Substitutions in a minibinder against a cyanobacterial PilT domain protein

Target, a PilT protein domain protein from Cyanophyceae: MLLIDTSIWIEVLRDKSKVKAKRLQTIIGDRNYYLPIFTKMELLQGCKNESEWGKINSYLAVQNYLEPDYNSIWENSARLYFELRRKGLTIRSNIDCGIAIVAMENNVILYHCDRDFEAIAKHTILRQKKLNLSQDVSS

Starting minibinder, 67 residues: MSSSTRNKLTLYILLKMLKSKRDDGDDDDDSYYFDDDDDTAEVAFKLVKEGKIITEEDFEAFIERAQ

Backbone model:
Amino acid sequence: MLLIDTSIWIEVLRDKSKVKAKRLQTIIGDRNYYLPIFTKMELLQGCKNESEWGKINSYLAVQNYLEPDYNSIWENSARLYFELRRKGLTIRSNIDCGIAIVAMENNVILYHCDRDFEAIAKHTILRQKKLNLSQDVSS
Amino acid sequence: MSSSTRNKLTLYILLKMLKSKRDDGDDDDDSYYFDDDDDTAEVAFKLVKEGKIITEEDFEAFIERAQ
């Protein structure tokens, strides 16, 4: 079971050669994958026009999501961000803290290509794997 | 249809519907992911949600009719 971060989806969607999509398909294989619920917001907010919004929204409507405990996610995300900052780590997006919490609460490995998750994992129980989706298929 | 099977189908559809490199010479900077003039991907994903496309063969038949 895999949780696939927004950063991977952006790389796949942006890649006109489709090499990254094919690489992701190979990595996933026959396993189930999920999106963090926060990824829906992040992908939609990046759309440039109504046509793109419609297509992205329809794709997202058929995906499977992992969700946080909604009673505690806001406080826990704020606490994680606060503690990381006290350690000298400035996370570029508060949403990354939320995504990390989704992964930890659901006990799954977060797949990503965003160095902020490596930093989070050094100070939490987050299990994570940074993917290289470049055209180099040997990696 | 199982969650795993739907996941594989939707990724297949995404791969097929993503904007191709240098396909028609249009300015690609206006759309990051899909061609602006074509809602085929949106319709395809809606048909998956409705259970009307459940296999890759169903999707390919849909594409043939849409042309």

The site lay on two helical stretches of the target and the adjoining loops and strands, with the apolar Leu13, Ile56, Tyr59 and Val62 set among charged residues such as Lys16, Lys18, Glu52 and Lys55. The binder met it with two helices and the long, acidic loop between them. Every structure here, and every gain, loss or tie, was computed rather than measured. Each mutant was made from the current lead, initially the starting design, and compared with it.

Mutant 1. K19P moved predicted binding in neither direction. The binder's loop residue Lys19 had rested against target Lys16, bringing two positive charges together, while proline only grazed that loop. Relief of repulsion may have offset the lost contact. The lead was unchanged.

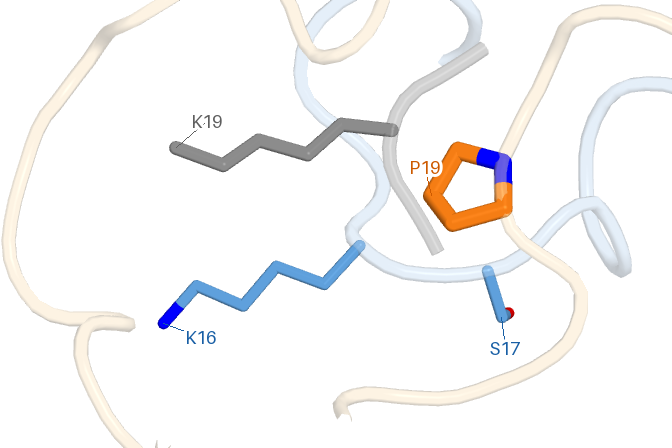
K19P beside target Lys16 and Ser17, with the old side chain gray, the new one orange and target residues blue. Dashes in these pictures mark polar contacts in a single prediction; the description keeps to bonds found in a majority of the models.

Mutant 2. Introducing K19R, D30L and V48I lowered predicted binding sharply. In the lead, binder Lys19 met target Lys16, the backbone of binder Asp30 hydrogen-bonded to target Asn49, and binder Val48, in the second helix, leaned on target Val62. The mutant could not be placed reliably, leaving the cause unresolved.

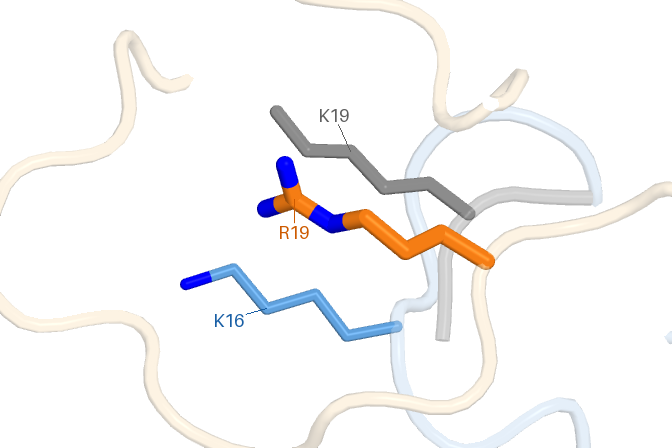
K19R with target Lys16.

Mutant 3. Applied to the current lead, R6K was neutral for computed binding. In the binder's first helix, Arg6 had only brushed target Val62; lysine lay against it and hydrogen-bonded to its backbone. Other contacts along the helix came and went, and the substitution was not kept.

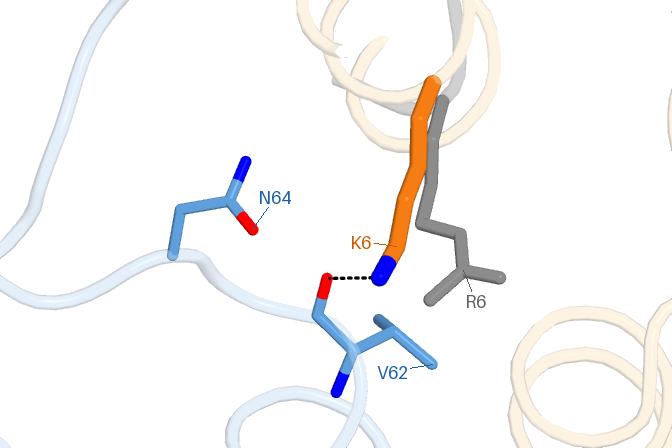
R6K with target Val62 and Asn64.

Mutant 4. The D29E variant was predicted to bind about as tightly as the current lead. The binder's loop aspartate had no lasting contact, and the longer glutamate only just reached target Arg14, apparently too marginally for the opposite charges to help.

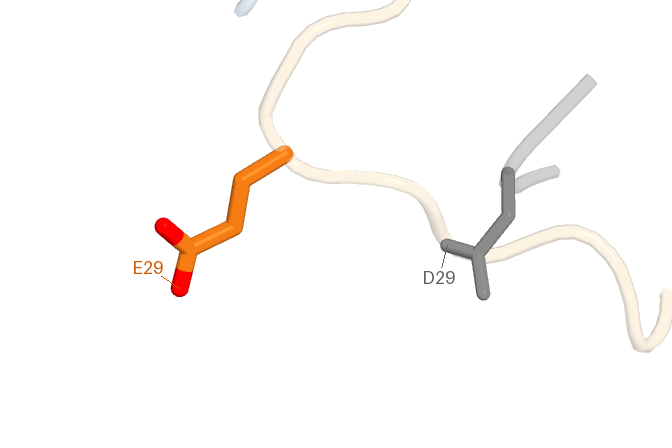
D29E, with the old binder laid onto the new pose and no target residue near enough to draw.

Mutant 5. With Y12M, S31I and Y33F, predicted affinity was lower. Binder position 12 skimmed target Gln25 before and after. In the loop, Ile31 settled against target Leu13, Glu52 and Ile56, which serine had scarcely approached. Binder Tyr33 had covered those three and Arg14, but phenylalanine retained only Leu13. The isoleucine may have displaced the ring, though no substitution could be singled out.

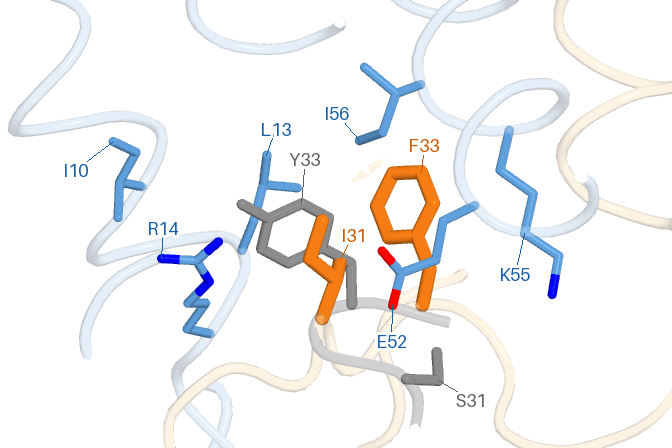
Y33F and S31I with target Ile10, Leu13, Arg14, Glu52, Lys55 and Ile56.

Mutant 6. Set against the current lead, D36P was an equivalent binder in the model. Aspartate and proline alike made only glancing contact with target Ser51 and Lys55, suggesting that this loop position contributed little.

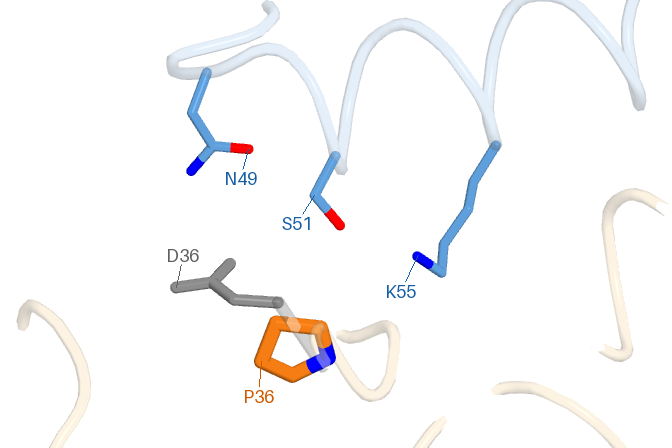
D36P with target Asn49, Ser51 and Lys55.

Mutant 7. For L14I, K16E and Y32L together, predicted binding went steeply downward. In the lead, binder Leu14 sat against target Leu13 and Tyr59, binder Lys16 brushed target Lys18, and binder Tyr32 lay along target Lys48. Isoleucine suits a helix less well than leucine, but with no dependable model of the complex, that was only one possible cause.

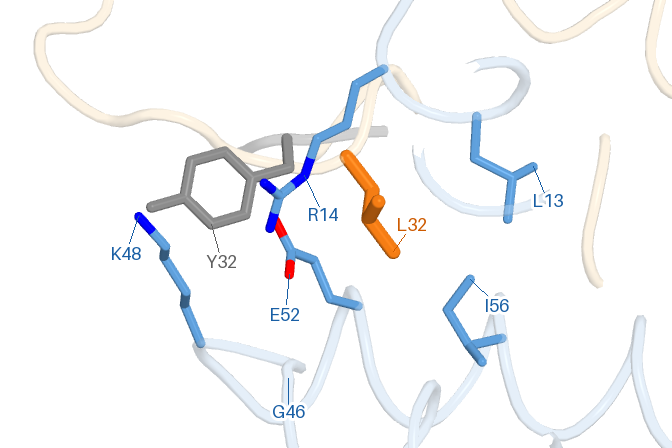
Y32L with target Leu13, Arg14, Gly46, Lys48, Glu52 and Ile56.

Mutant 8. Introducing K21D left predicted binding intact. The binder's loop residue Lys21 had lain against target Lys16 and shared a backbone hydrogen bond with it. Aspartate held no persistent contact despite its complementary charge, so those interactions appeared dispensable.

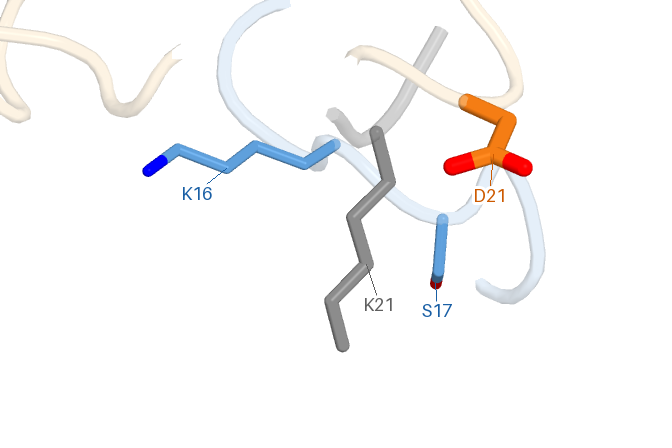
K21D with target Lys16 and Ser17.

Mutant 9. F34I neither favored nor disfavored computed binding. The binder's loop phenylalanine had rested on target Lys55 and Ile56; isoleucine kept Lys55 and exchanged Ile56 for Leu13. A branched apolar side chain seemed to serve as well as the ring.

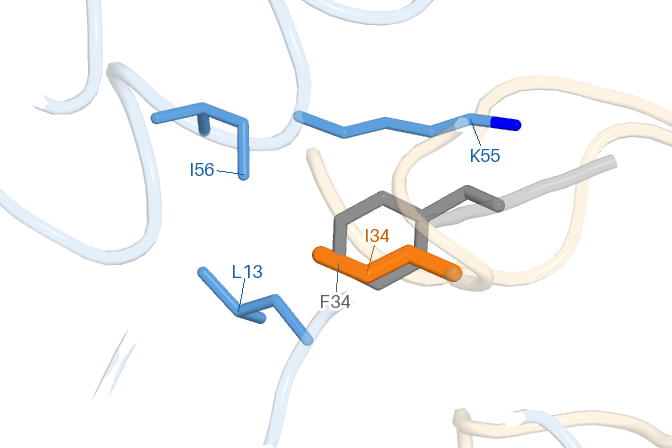
F34I with target Leu13, Lys55 and Ile56.

Mutant 10. The variant carrying L14M, D35Y and A41W was expected to bind about as tightly as the current lead. Binder Met14 kept target Tyr59 and traded Leu13 for Trp9 and Val12. In the second helix, Trp41 lay against target Lys55 and Tyr59 and hydrogen-bonded to Ser58 and the Lys55 backbone, where alanine had hardly reached. Binder position 35, however, lost its backbone hydrogen bond to target Lys55. Gains and losses may have cancelled, and the starting design remained the lead.

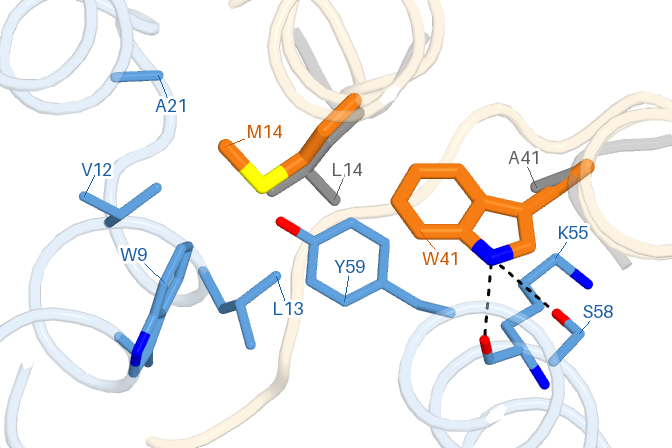
L14M and A41W with target Trp9, Val12, Leu13, Ala21, Lys55, Ser58 and Tyr59.

Mutant 11. With L18V, K19Q and E42M, predicted affinity was much lower. In the lead, binder Leu18 had contacted target Leu13, binder Lys19 target Lys16, and binder Glu42 target Gly54 and Lys55. Shortening the leucine or removing an acid beside a lysine could each have been costly, but the mutant's placement was too uncertain to tell.

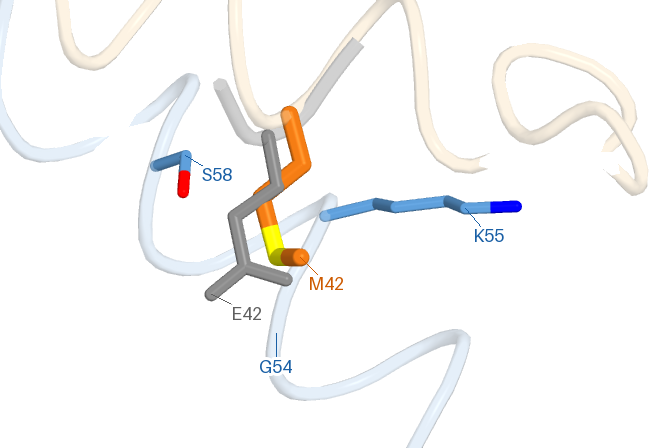
E42M with target Gly54, Lys55 and Ser58.

Mutant 12. Set against the current lead, the R6G, L15Y and E42D variant was a weaker binder in the model. Binder Gly6 lost arginine's light touch on target Val62. Binder Tyr15 kept leucine's contacts with target Ala21 and Lys22 and spread onto Lys18 and Gln25. The shorter Asp42 left target Gly54 and Lys55 to hydrogen-bond with Ser58. That retreat, or glycine loosening the first helix, may have outweighed the added contact.

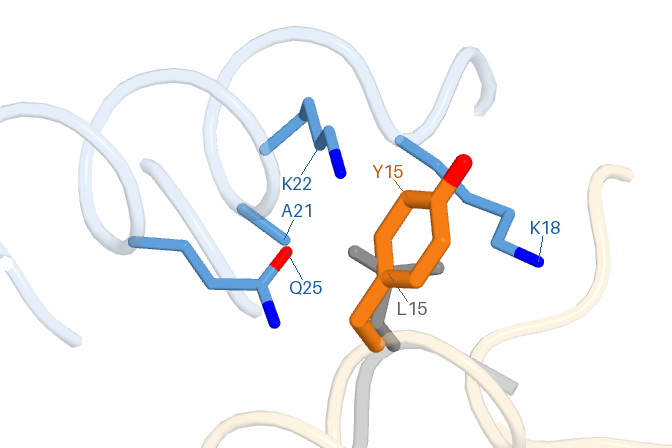
L15Y with target Lys18, Ala21, Lys22 and Gln25.

Mutant 13. For K8Y, Y33F and F45M, the direction of predicted binding was downward. They removed the binder lysine that formed a salt bridge with target Asp30, the hydroxyl of binder Tyr33 in the Leu13 and Ile56 patch of the target, and the binder ring lying on target Ser58 and Tyr59. No trustworthy arrangement emerged to show which mattered.

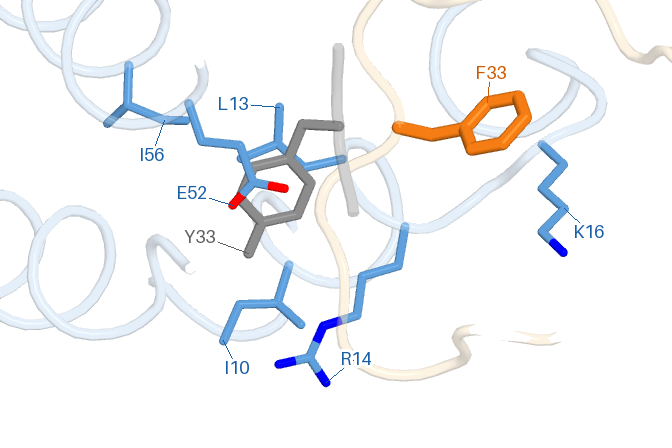
Y33F with target Ile10, Leu13, Arg14, Lys16, Glu52 and Ile56.

Mutant 14. Introducing L15E raised predicted binding. Near the end of the binder's first helix, glutamate preserved leucine's backbone hydrogen bond to target Lys18 and its contacts with Ala21 and Lys22. It also lay along Lys18 and hydrogen-bonded to Gln25. An acid plausibly suited this lysine-flanked surface better than leucine, although no salt bridge appeared. This became the current lead.

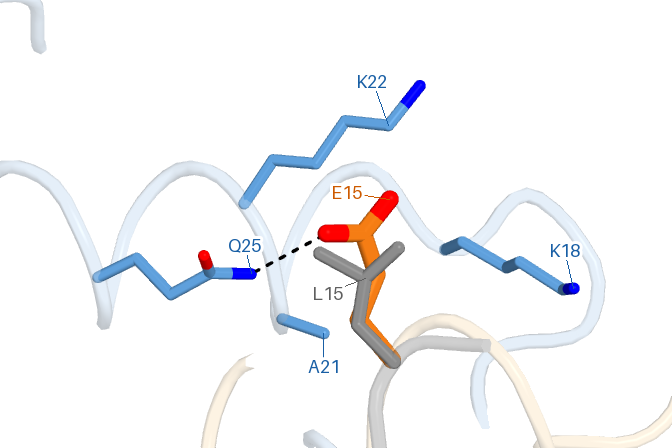
L15E with target Lys18, Ala21, Lys22 and Gln25.

Mutant 15. Applied to the new lead, K21P, S31A and F45W strongly disfavored computed binding. Binder Pro21 stayed against target Lys16 but lost the backbone hydrogen bond, and position 31 remained peripheral. Binder Trp45 extended phenylalanine's footprint on target Ser58 and Tyr59 to Lys55 and Val62, while binder Thr10 lost target Tyr59. The larger ring may have crowded the helices, but the contacts did not explain so large a drop.

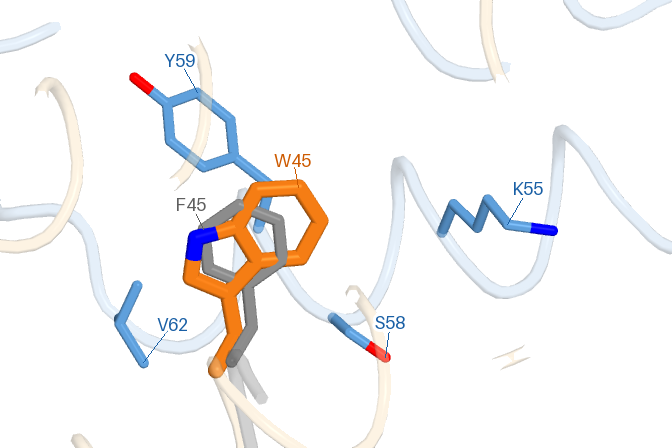
F45W with target Lys55, Ser58, Tyr59 and Val62.

Mutant 16. The K19P variant was predicted to bind less tightly than the current lead. Binder Lys19 rested on target Lys16, whereas proline merely skirted Lys16 and Lys18. The same substitution had been neutral before L15E. In this lead the two lysine charges were no longer close, so proline perhaps gave up contact without relieving any repulsion.

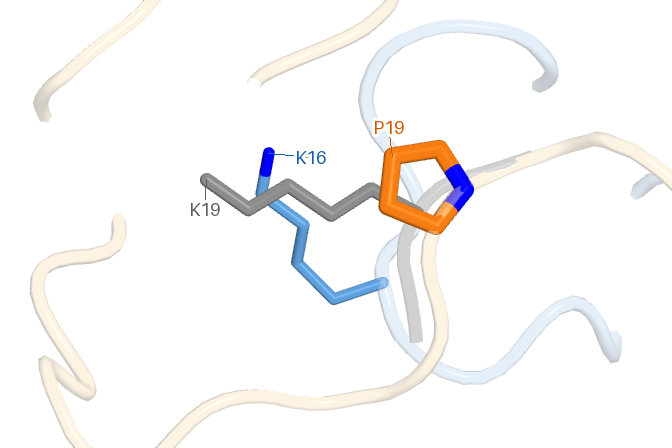
K19P with target Lys16.

Mutant 17. With K21P, Y33A and F45K, predicted affinity was higher. Binder Pro21 largely withdrew from target Lys16. Binder Ala33 gave up tyrosine's broad footprint, instead making a backbone-to-backbone hydrogen bond with target Leu13 and touching Lys16. Binder Lys45 kept target Ser58 and exchanged Tyr59 for Ala61. At the start of the first helix, binder Ser3 hydrogen-bonded to target Tyr34 and binder Arg6 met target Gln63 and Asn64. Removing two rings may have let the binder reseat, but no one substitution could take the credit. All three were carried forward.

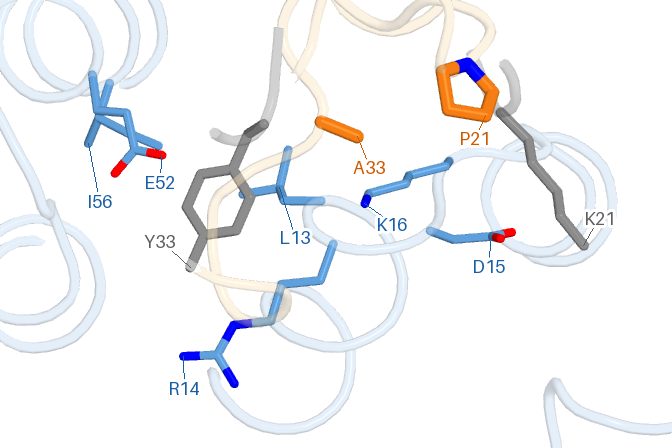
Y33A and K21P with target Leu13, Arg14, Asp15, Lys16, Glu52 and Ile56.

Mutant 18. Set against the current lead, S20K was an equivalent binder in the model. The binder's loop serine had grazed target Lys16, and lysine brushed both Lys16 and Lys18, probably too loosely for like charges to matter. It was not kept.

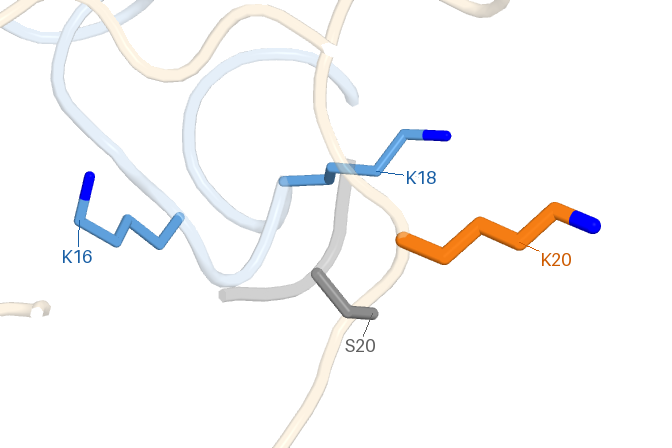
S20K with target Lys16 and Lys18.

The best design overall was mutant 17, carrying L15E, K21P, Y33A and F45K. It was predicted to bind far better than the starting design, with a confidently modelled interface.

Final sequence: MSSSTRNKLTLYILEKMLKSPRDDGDDDDDSYAFDDDDDTAEVAKKLVKEGKIITEEDFEAFIERAQ

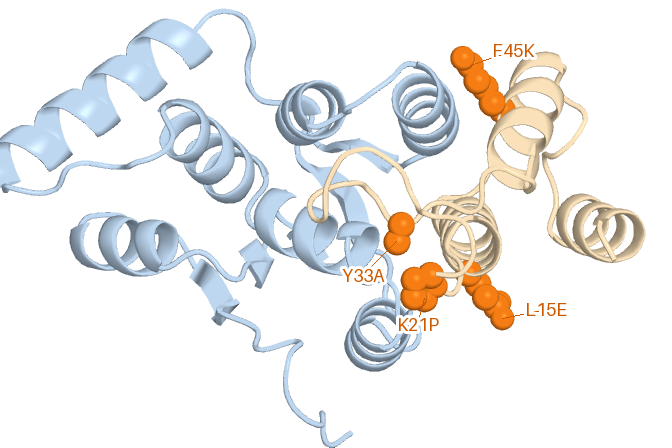
The final complex, with the target pale blue, the binder pale orange and the side chains that differ from the start as orange spheres.

Against this target, the predictions favored a mostly apolar helical face with polar edges. Binder Thr10, Ile13, Leu14 and Met17 gathered around target Tyr59, binder Leu11 lay on target Tyr33, and binder Val48 on target Val62. Binder Ser3, Arg6 and Asn7 supplied hydrogen bonds at the target's strands. In the loop, binder Leu18, Tyr32 and Phe34 covered the patch formed by target Leu13, Glu52 and Ile56, with Tyr32 occupying much of the ground Tyr33 once held. Position 34 had accepted either an aromatic or a branched apolar residue. Target Lys55 was held by the backbones of binder Asp35 and Asp38 and a salt bridge from Glu42.

The clearest single preference was for glutamate over leucine at binder position 15, although its hydrogen bond to target Gln25 did not persist in the final model. Alanine at 33 and lysine at 45 were favored as a set with proline at 21. Once Glu15 was in place, the predictions argued against proline at 19. More tentatively, since they came in combinations, they discouraged glycine at 6, tryptophan at 45 and replacing Glu42. Extra side-chain contact was not by itself a reliable route to better predicted binding.